# Minibinder variants against CcmA

The target is the heme ABC exporter ATP-binding protein CcmA from Candidatus Paracaedibacteraceae.

Target sequence: MGDALISNPLLHINNLSVFRDDTPILIDLSLTIKSGDWVVIRGRNGCGKSTLLKTIVGLVQPTTGGISISDYAYLGHSNGLRDSMTVGQHLKFMANWFKEPLQSTPVDHLKDLYIHQLSAGLKRQLALSQFILCHRPLWIMDEPLDNLDTQSRDFFLSIMQNHIKKGGAILQTSHELIPMSGVKEFFLDQMK

Starting binder sequence: MTQEEKIERALEILDELKDMVNSESKDKELKKELKEEAIELFEEIDLDDLMEYMEEYVKENGSGLRLSLLDAMVIGTAIDDIDD

The two are predicted to dock like this:
Amino acid sequence: MGDALISNPLLHINNLSVFRDDTPILIDLSLTIKSGDWVVIRGRNGCGKSTLLKTIVGLVQPTTGGISISDYAYLGHSNGLRDSMTVGQHLKFMANWFKEPLQSTPVDHLKDLYIHQLSAGLKRQLALSQFILCHRPLWIMDEPLDNLDTQSRDFFLSIMQNHIKKGGAILQTSHELIPMSGVKEFFLDQMK
Amino acid sequence: MTQEEKIERALEILDELKDMVNSESKDKELKKELKEEAIELFEEIDLDDLMEYMEEYVKENGSGLRLSLLDAMVIGTAIDDIDD
Repeated sequence: MGDALISNPLLHINNLSVFRDDTPILIDLSLTIKSGDWVVIRGRNGCGKSTLLKTIVGLVQPTTGGISISDYAYLGHSNGLRDSMTVGQHLKFMANWFKEPLQSTPVDHLKDLYIHQLSAGLKRQLALSQFILCHRPLWIMDEPLDNLDTQSRDFFLSIMQNHIKKGGAILQTSHELIPMSGVKEFFLDQMK
Repeated sequence: MTQEEKIERALEILDELKDMVNSESKDKELKKELKEEAIELFEEIDLDDLMEYMEEYVKENGSGLRLSLLDAMVIGTAIDDIDD
């Protein structure tokens, strides 16, 4: 009954295994994330990082094991945007979804553009803007900062750091080092 | 279809696609048809009606497992990520 019963984790994974077409992708994985934890999943491409995130958020069914999770916000490999909406419409919908007043974002100046008009980097910035509007304690993100220029990357890193300072938690993938103190690494390759 | 029926059908499709990812299903045409249907439904779902549906769902069921699927649908990532 260790320390996990004394604190209320935001994510608890217990002996998770996932098979795809009888091929083991994740084997007997356990992970606990608590308030203030910033965890980066490491591993080579194809080792199951995205599969792990998808399983955590319920897009992939575990083969065995269990997952207990708090309220979260999710950004997958895909941006999850409707090309038929304008940037402003998307931001307004997200603010209403999270029940927050609309806040300033890096893409406000593009509000009248349709999402299909945006570059890949601008679409990623729009998708990341949900985390400016969000009060959920756990953020789950698949390579969130890919395709961003340096200024945008630094801005969203500051948003993420502030989330941690307020007692939130982050679970993400990244091929690059996160230049923030206190980031914990979880090596998926070594769990095979 | 009513808005509620569209939302419920889209959630049903997401559950079925999730099950097909974890099984030895080889029906690529069924996957494609379901994915195309889900994408079309998602574009037809009125966002205010979706918001109302989700708020009532959370009120009756609390936050939890089903909420994660509805969140993914709202943000649109579930459909694209299932194809991975």

All structures and mutation effects here are computed predictions, not measurements.

## 1. D81→Y

D81→Y makes essentially no difference to predicted complex formation, so D81 stays. This binder loop aspartate hydrogen-bonds to target K54, Y74 and S78, whereas tyrosine rests against target L59 and Y74. Nonpolar contact may compensate for the lost polar bonds.

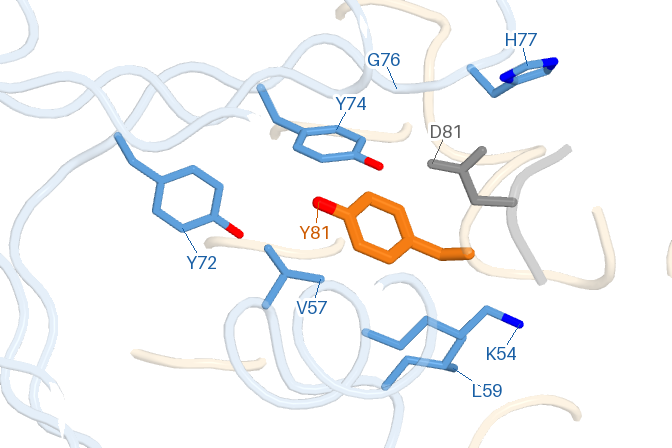
D81→Y, with the old side chain gray, the new one orange, and target residues including K54, L59 and Y74 blue. Throughout, dashed lines are the polar contacts of just the one model drawn; the text follows the consensus of the predictions, so the two can differ.

## 2. F42→Q + L47→W

In the F42→Q + L47→W variant, predicted recognition is poorer than in the starting design. Binder F42 in helix 2 and L47 in helix 3 originally meet target R82, with L47 also reaching M85 and F93. The variant cannot be placed reliably, and neither mutation can be blamed alone.

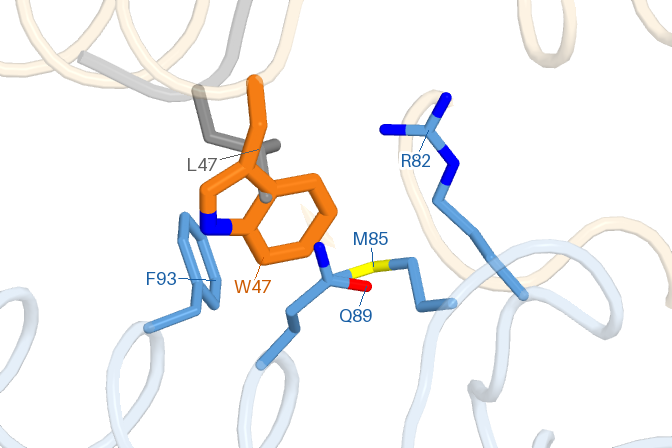
L47→W beside target R82, M85, Q89 and F93.

## 3. K18→L

K18→L is predicted to impair binding. The binder's helix 1 lysine lies against target L59, a seemingly suitable neighbour for leucine. With no dependable model of the new complex, the contacts leave the loss unexplained.

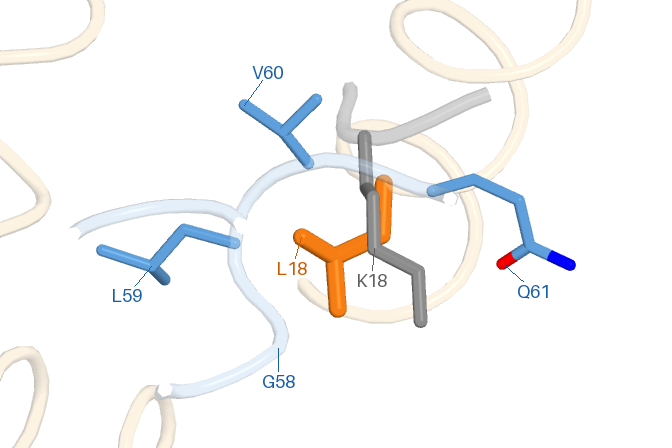
K18→L overlaid on the earlier pose, near target G58, L59, V60 and Q61.

## 4. V74→L

Swapping in V74→L is expected to leave binding about equal, and V74 stays. The helix 4 valine sits against target F93 and W97, while leucine meets target G80 in a shifted pose. Binder S68 and D71 lose hydrogen bonds, perhaps offset by a new salt bridge from binder K26 to target D21.

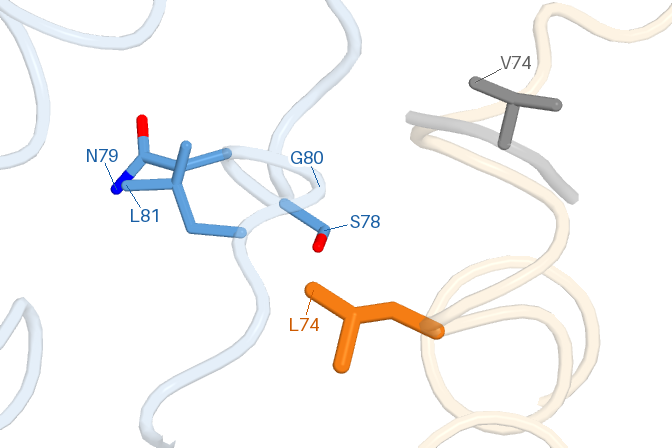
V74→L near target S78, N79 and G80, with the old binder overlaid on the new pose.

## 5. L47→R

The predicted affinity of the L47→R variant comes out far ahead of the starting design, and the mutation is carried forward. The binder shifts, and position 47 leaves target R82, M85 and F93 for W97. Binder L50 also reaches that tryptophan, while binder E43 forms a salt bridge with target R82 and binder F42 loses its hold there.

Arginine can lie along an aromatic ring with its charge still exposed, which may favor this arrangement. The gain could belong to the whole repositioning.

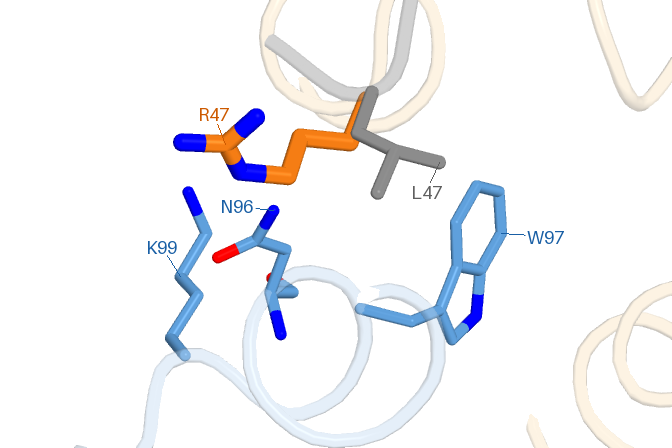
L47→R near target N96, W97 and K99, with the old binder overlaid on the new pose.

## 6. E43→D + I82→W

E43→D + I82→W brings a large loss in predicted complex formation against the best design so far. Shortening binder E43 could strain its salt bridge to target R82, and enlarging binder loop residue I82 could crowd its partner, target L59. Both ideas are tentative, since the mutations come together and yield no reliable pose.

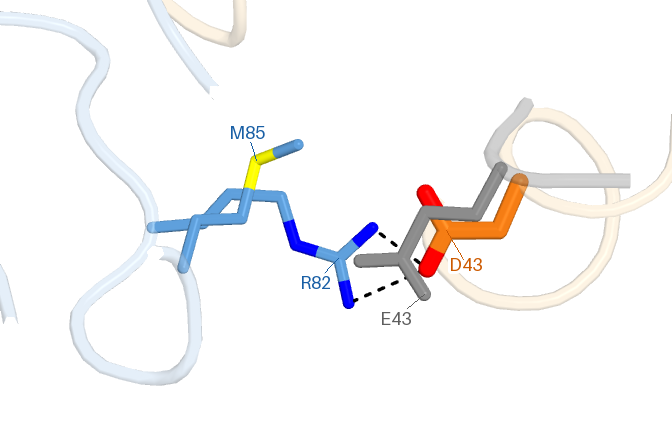
E43→D beside target R82 and M85.

## 7. T77→F

In the T77→F variant, modelled recognition is far poorer than in the best design so far. The binder's loop threonine hydrogen-bonds to the backbone of target G76 and S78. Phenylalanine touches target Y74 and G80 but loses those bonds, and binder E43 loses its salt bridge. A bulky ring probably fits badly this close to the target backbone.

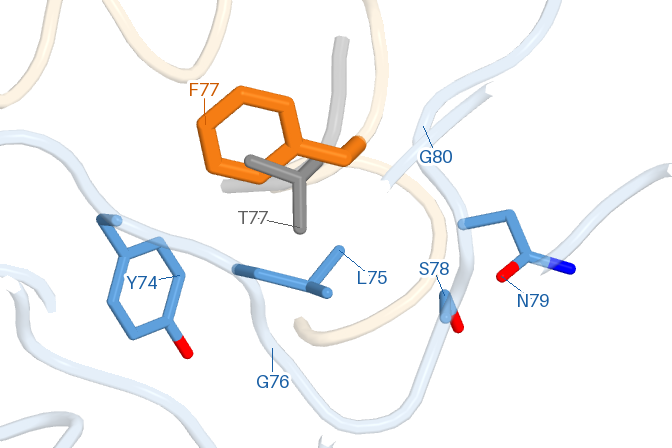
T77→F among target Y74, G76, S78 and G80.

## 8. F42→V + E43→G

F42→V + E43→G is predicted to impair binding severely. Binder F42 has no stable contact at this stage, and valine only grazes target F93. Glycine removes the salt bridge to target R82 and may loosen helix 2. Farther away, binder N22 lets go of target V60 and Q61. Each mutation's share is unknown.

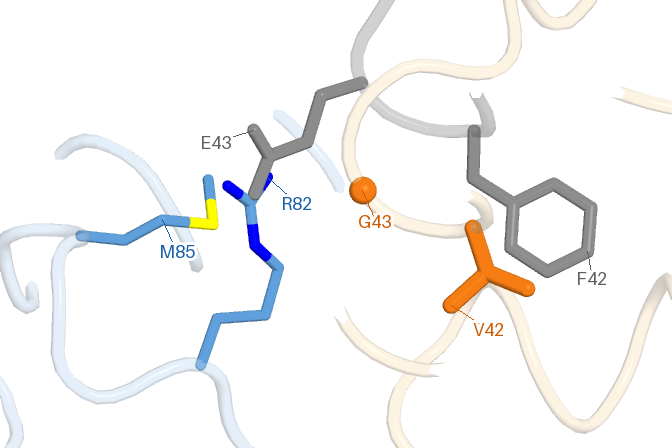
F42→V + E43→G near target R82 and M85.

## 9. T77→G + A78→L

Swapping in T77→G + A78→L is expected to give a far stronger binder, and both mutations join R47 in the best design so far. Glycine gives up the threonine's hydrogen bonds and only skims target S78, N79 and G80. Leucine keeps the alanine's contact with target Y74 and adds L59. Binder G76 now makes a backbone-to-backbone hydrogen bond with target G76, and binder F42 reaches target W97, although binder E43 loses its salt bridge.

Glycine may let the backbones approach while leucine covers a nonpolar patch, but neither is tested alone.

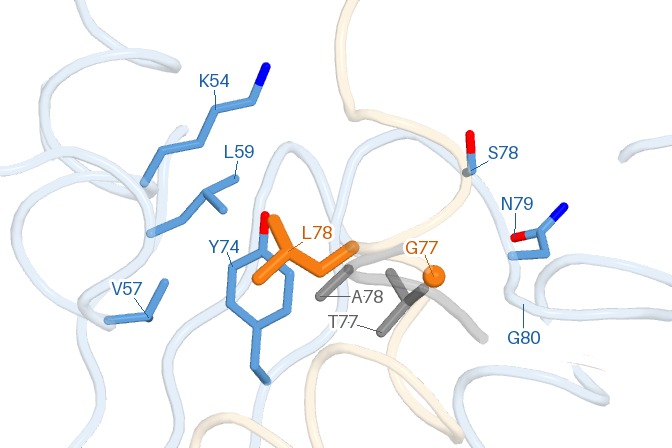
T77→G + A78→L among target L59, Y74, S78, N79 and G80.

## 10. D71→H

The computed affinity of the D71→H variant falls behind the best design so far. In helix 4, binder D71 hydrogen-bonds to target W97 and forms a salt bridge with target R136. Histidine still bonds to W97 and adds target A73, F98 and Q130 as partners, but these apparently cannot replace the charge pair.

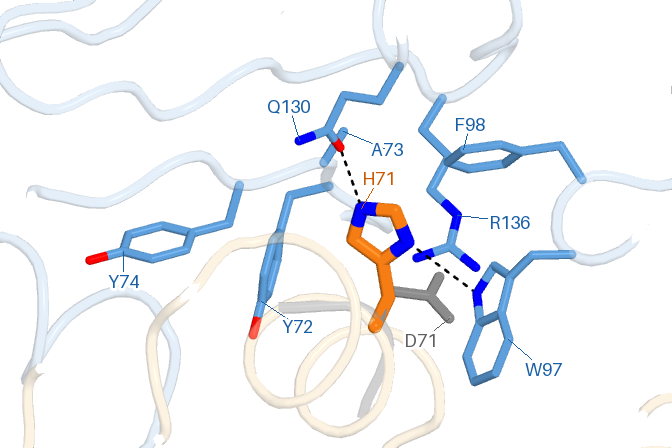
D71→H beside target W97, F98, Q130 and R136.

## 11. V21→D

V21→D causes a large loss in predicted complex formation. The helix 1 valine rests on target L59, and its backbone bonds to target R20. No trustworthy pose emerges for the variant, but pressing a charge against leucine is plausibly costly.

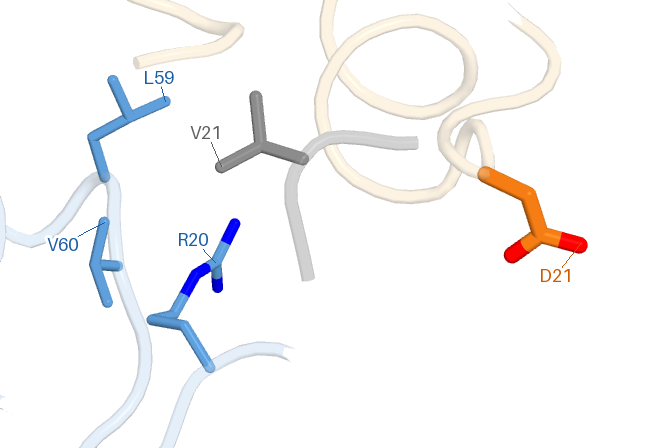
V21→D overlaid on the earlier pose, near target R20, L59 and V60.

## 12. S68→F + L69→G

With S68→F + L69→G, predicted recognition is far poorer than in the best design so far. Both original helix 4 residues hydrogen-bond to target Y72, and binder L69 also covers target V57 and G58. Phenylalanine instead meets target G58 and L59, while glycine makes only faint contact. Lost anchoring and a less stable helix could each contribute.

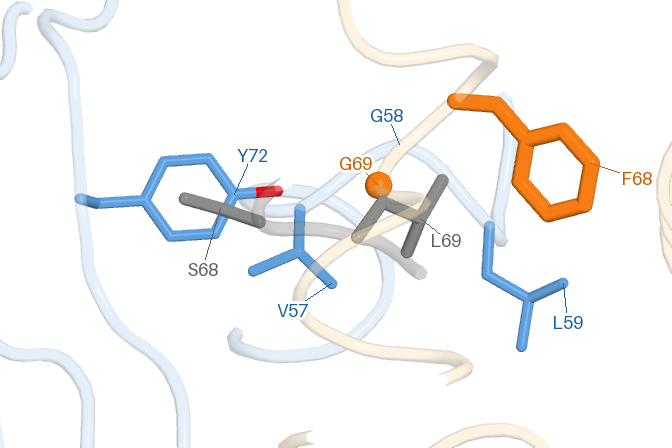
S68→F + L69→G near target V57, G58, L59 and Y72, with the old binder overlaid on the new pose.

## 13. V21→Q + G76→M

V21→Q + G76→M is predicted to weaken binding greatly. In a shifted pose, glutamine keeps the valine's contact with target L59 and adds V60. Methionine, in helix 4, loses the backbone bond to target G76 and merely brushes target G80. A side chain here may obstruct close approach, though the polar residue at binder position 21 could also be responsible.

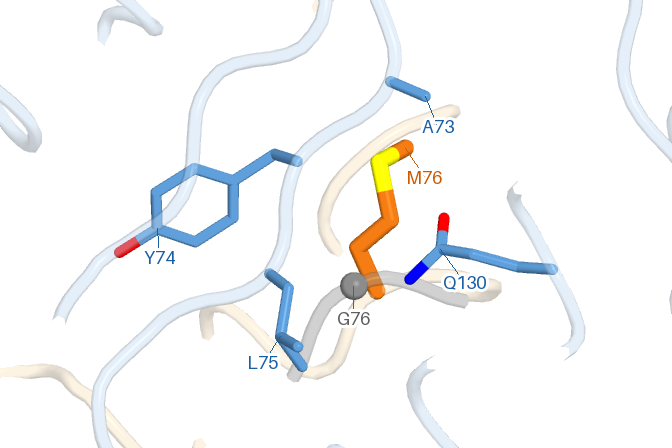
G76→M beside target A73, Y74, L75 and Q130.

## 14. I75→V

Swapping in I75→V is expected to leave a weaker binder. The helix 4 isoleucine nestles among target F93, M94, W97, F98 and Q130. Valine retains the aromatic contacts and bonds to Q130 through its backbone, but no longer reaches M94, suggesting an underfilled pocket.

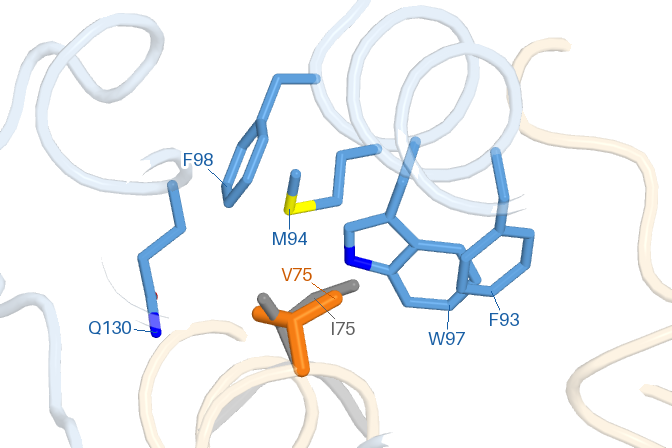
I75→V among target F93, M94, W97, F98 and Q130.

## 15. K26→R + R47→L

The predicted affinity of K26→R + R47→L comes out behind the best design so far. Binder loop position 26, previously without a lasting partner, gains a salt bridge to target D21. Leucine at 47 still touches target W97 but loses the bond to its backbone and the contact with target K99, whose salt bridge to binder D48 also disappears. Given variant 5, removing R47 is the likelier cause.

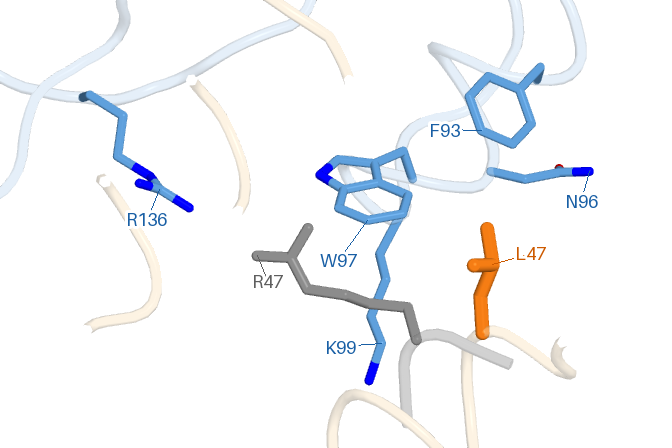
R47→L near target F93, W97, K99 and R136.

## 16. I75→R

I75→R brings a loss in predicted complex formation. Like valine, arginine keeps target F93, W97 and F98 but misses M94, and it also puts a charge in nonpolar surroundings, which may add to the cost. Elsewhere, binder R66 loses its polar links to target I69, S70 and D71.

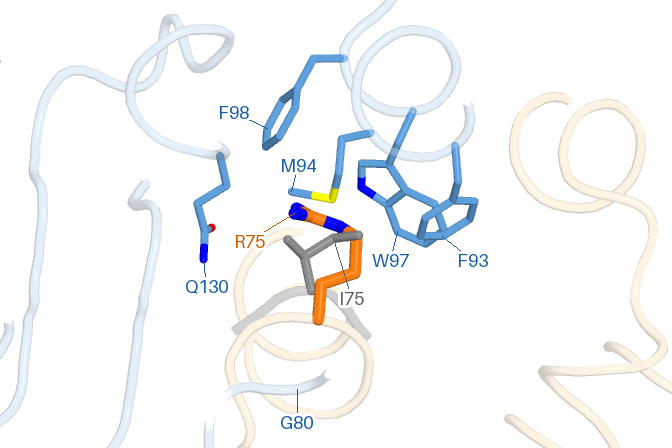
I75→R among target F93, M94, W97 and F98.

## The best design and what the predictions favor

Variant 9 is the best overall, carrying L47→R + T77→G + A78→L. Its interface is confidently modelled, and its predicted binding is far better than the starting design's.

Final sequence: MTQEEKIERALEILDELKDMVNSESKDKELKKELKEEAIELFEEIDRDDLMEYMEEYVKENGSGLRLSLLDAMVIGGLIDDIDD

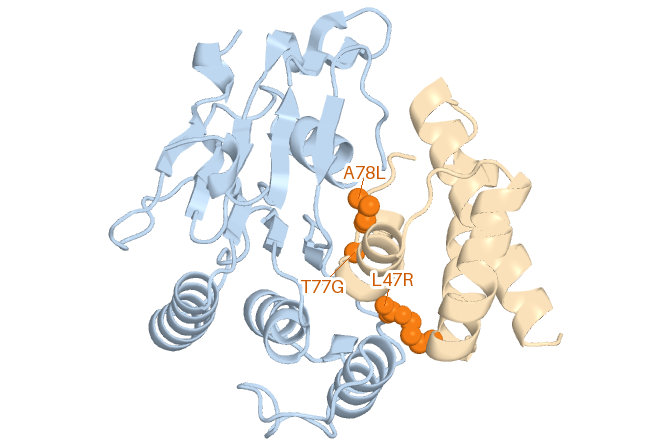
The final complex, with the target pale blue, the binder pale orange, and L47→R + T77→G + A78→L as orange spheres.

The predictions favor a binder that surrounds target W97 and its neighbours. This calls for arginine at binder position 47, aspartate at 71 to pair with target R136, and isoleucine at 75 to reach target M94. Along the target backbone near G76, they favor glycines at binder positions 76 and 77 followed by leucine at 78, though this evidence comes from paired mutations. The same caveat applies to keeping binder S68 and L69 against target Y72. Beside target L59, binder K18 and a nonpolar V21 are preferred.

Binder positions 74 and 81 tolerate leucine and tyrosine respectively, at least in the starting design. The predictions argue against an acid at 21, a bulky ring at 77, loss of the negative charge at 71, and a smaller or charged side chain at 75.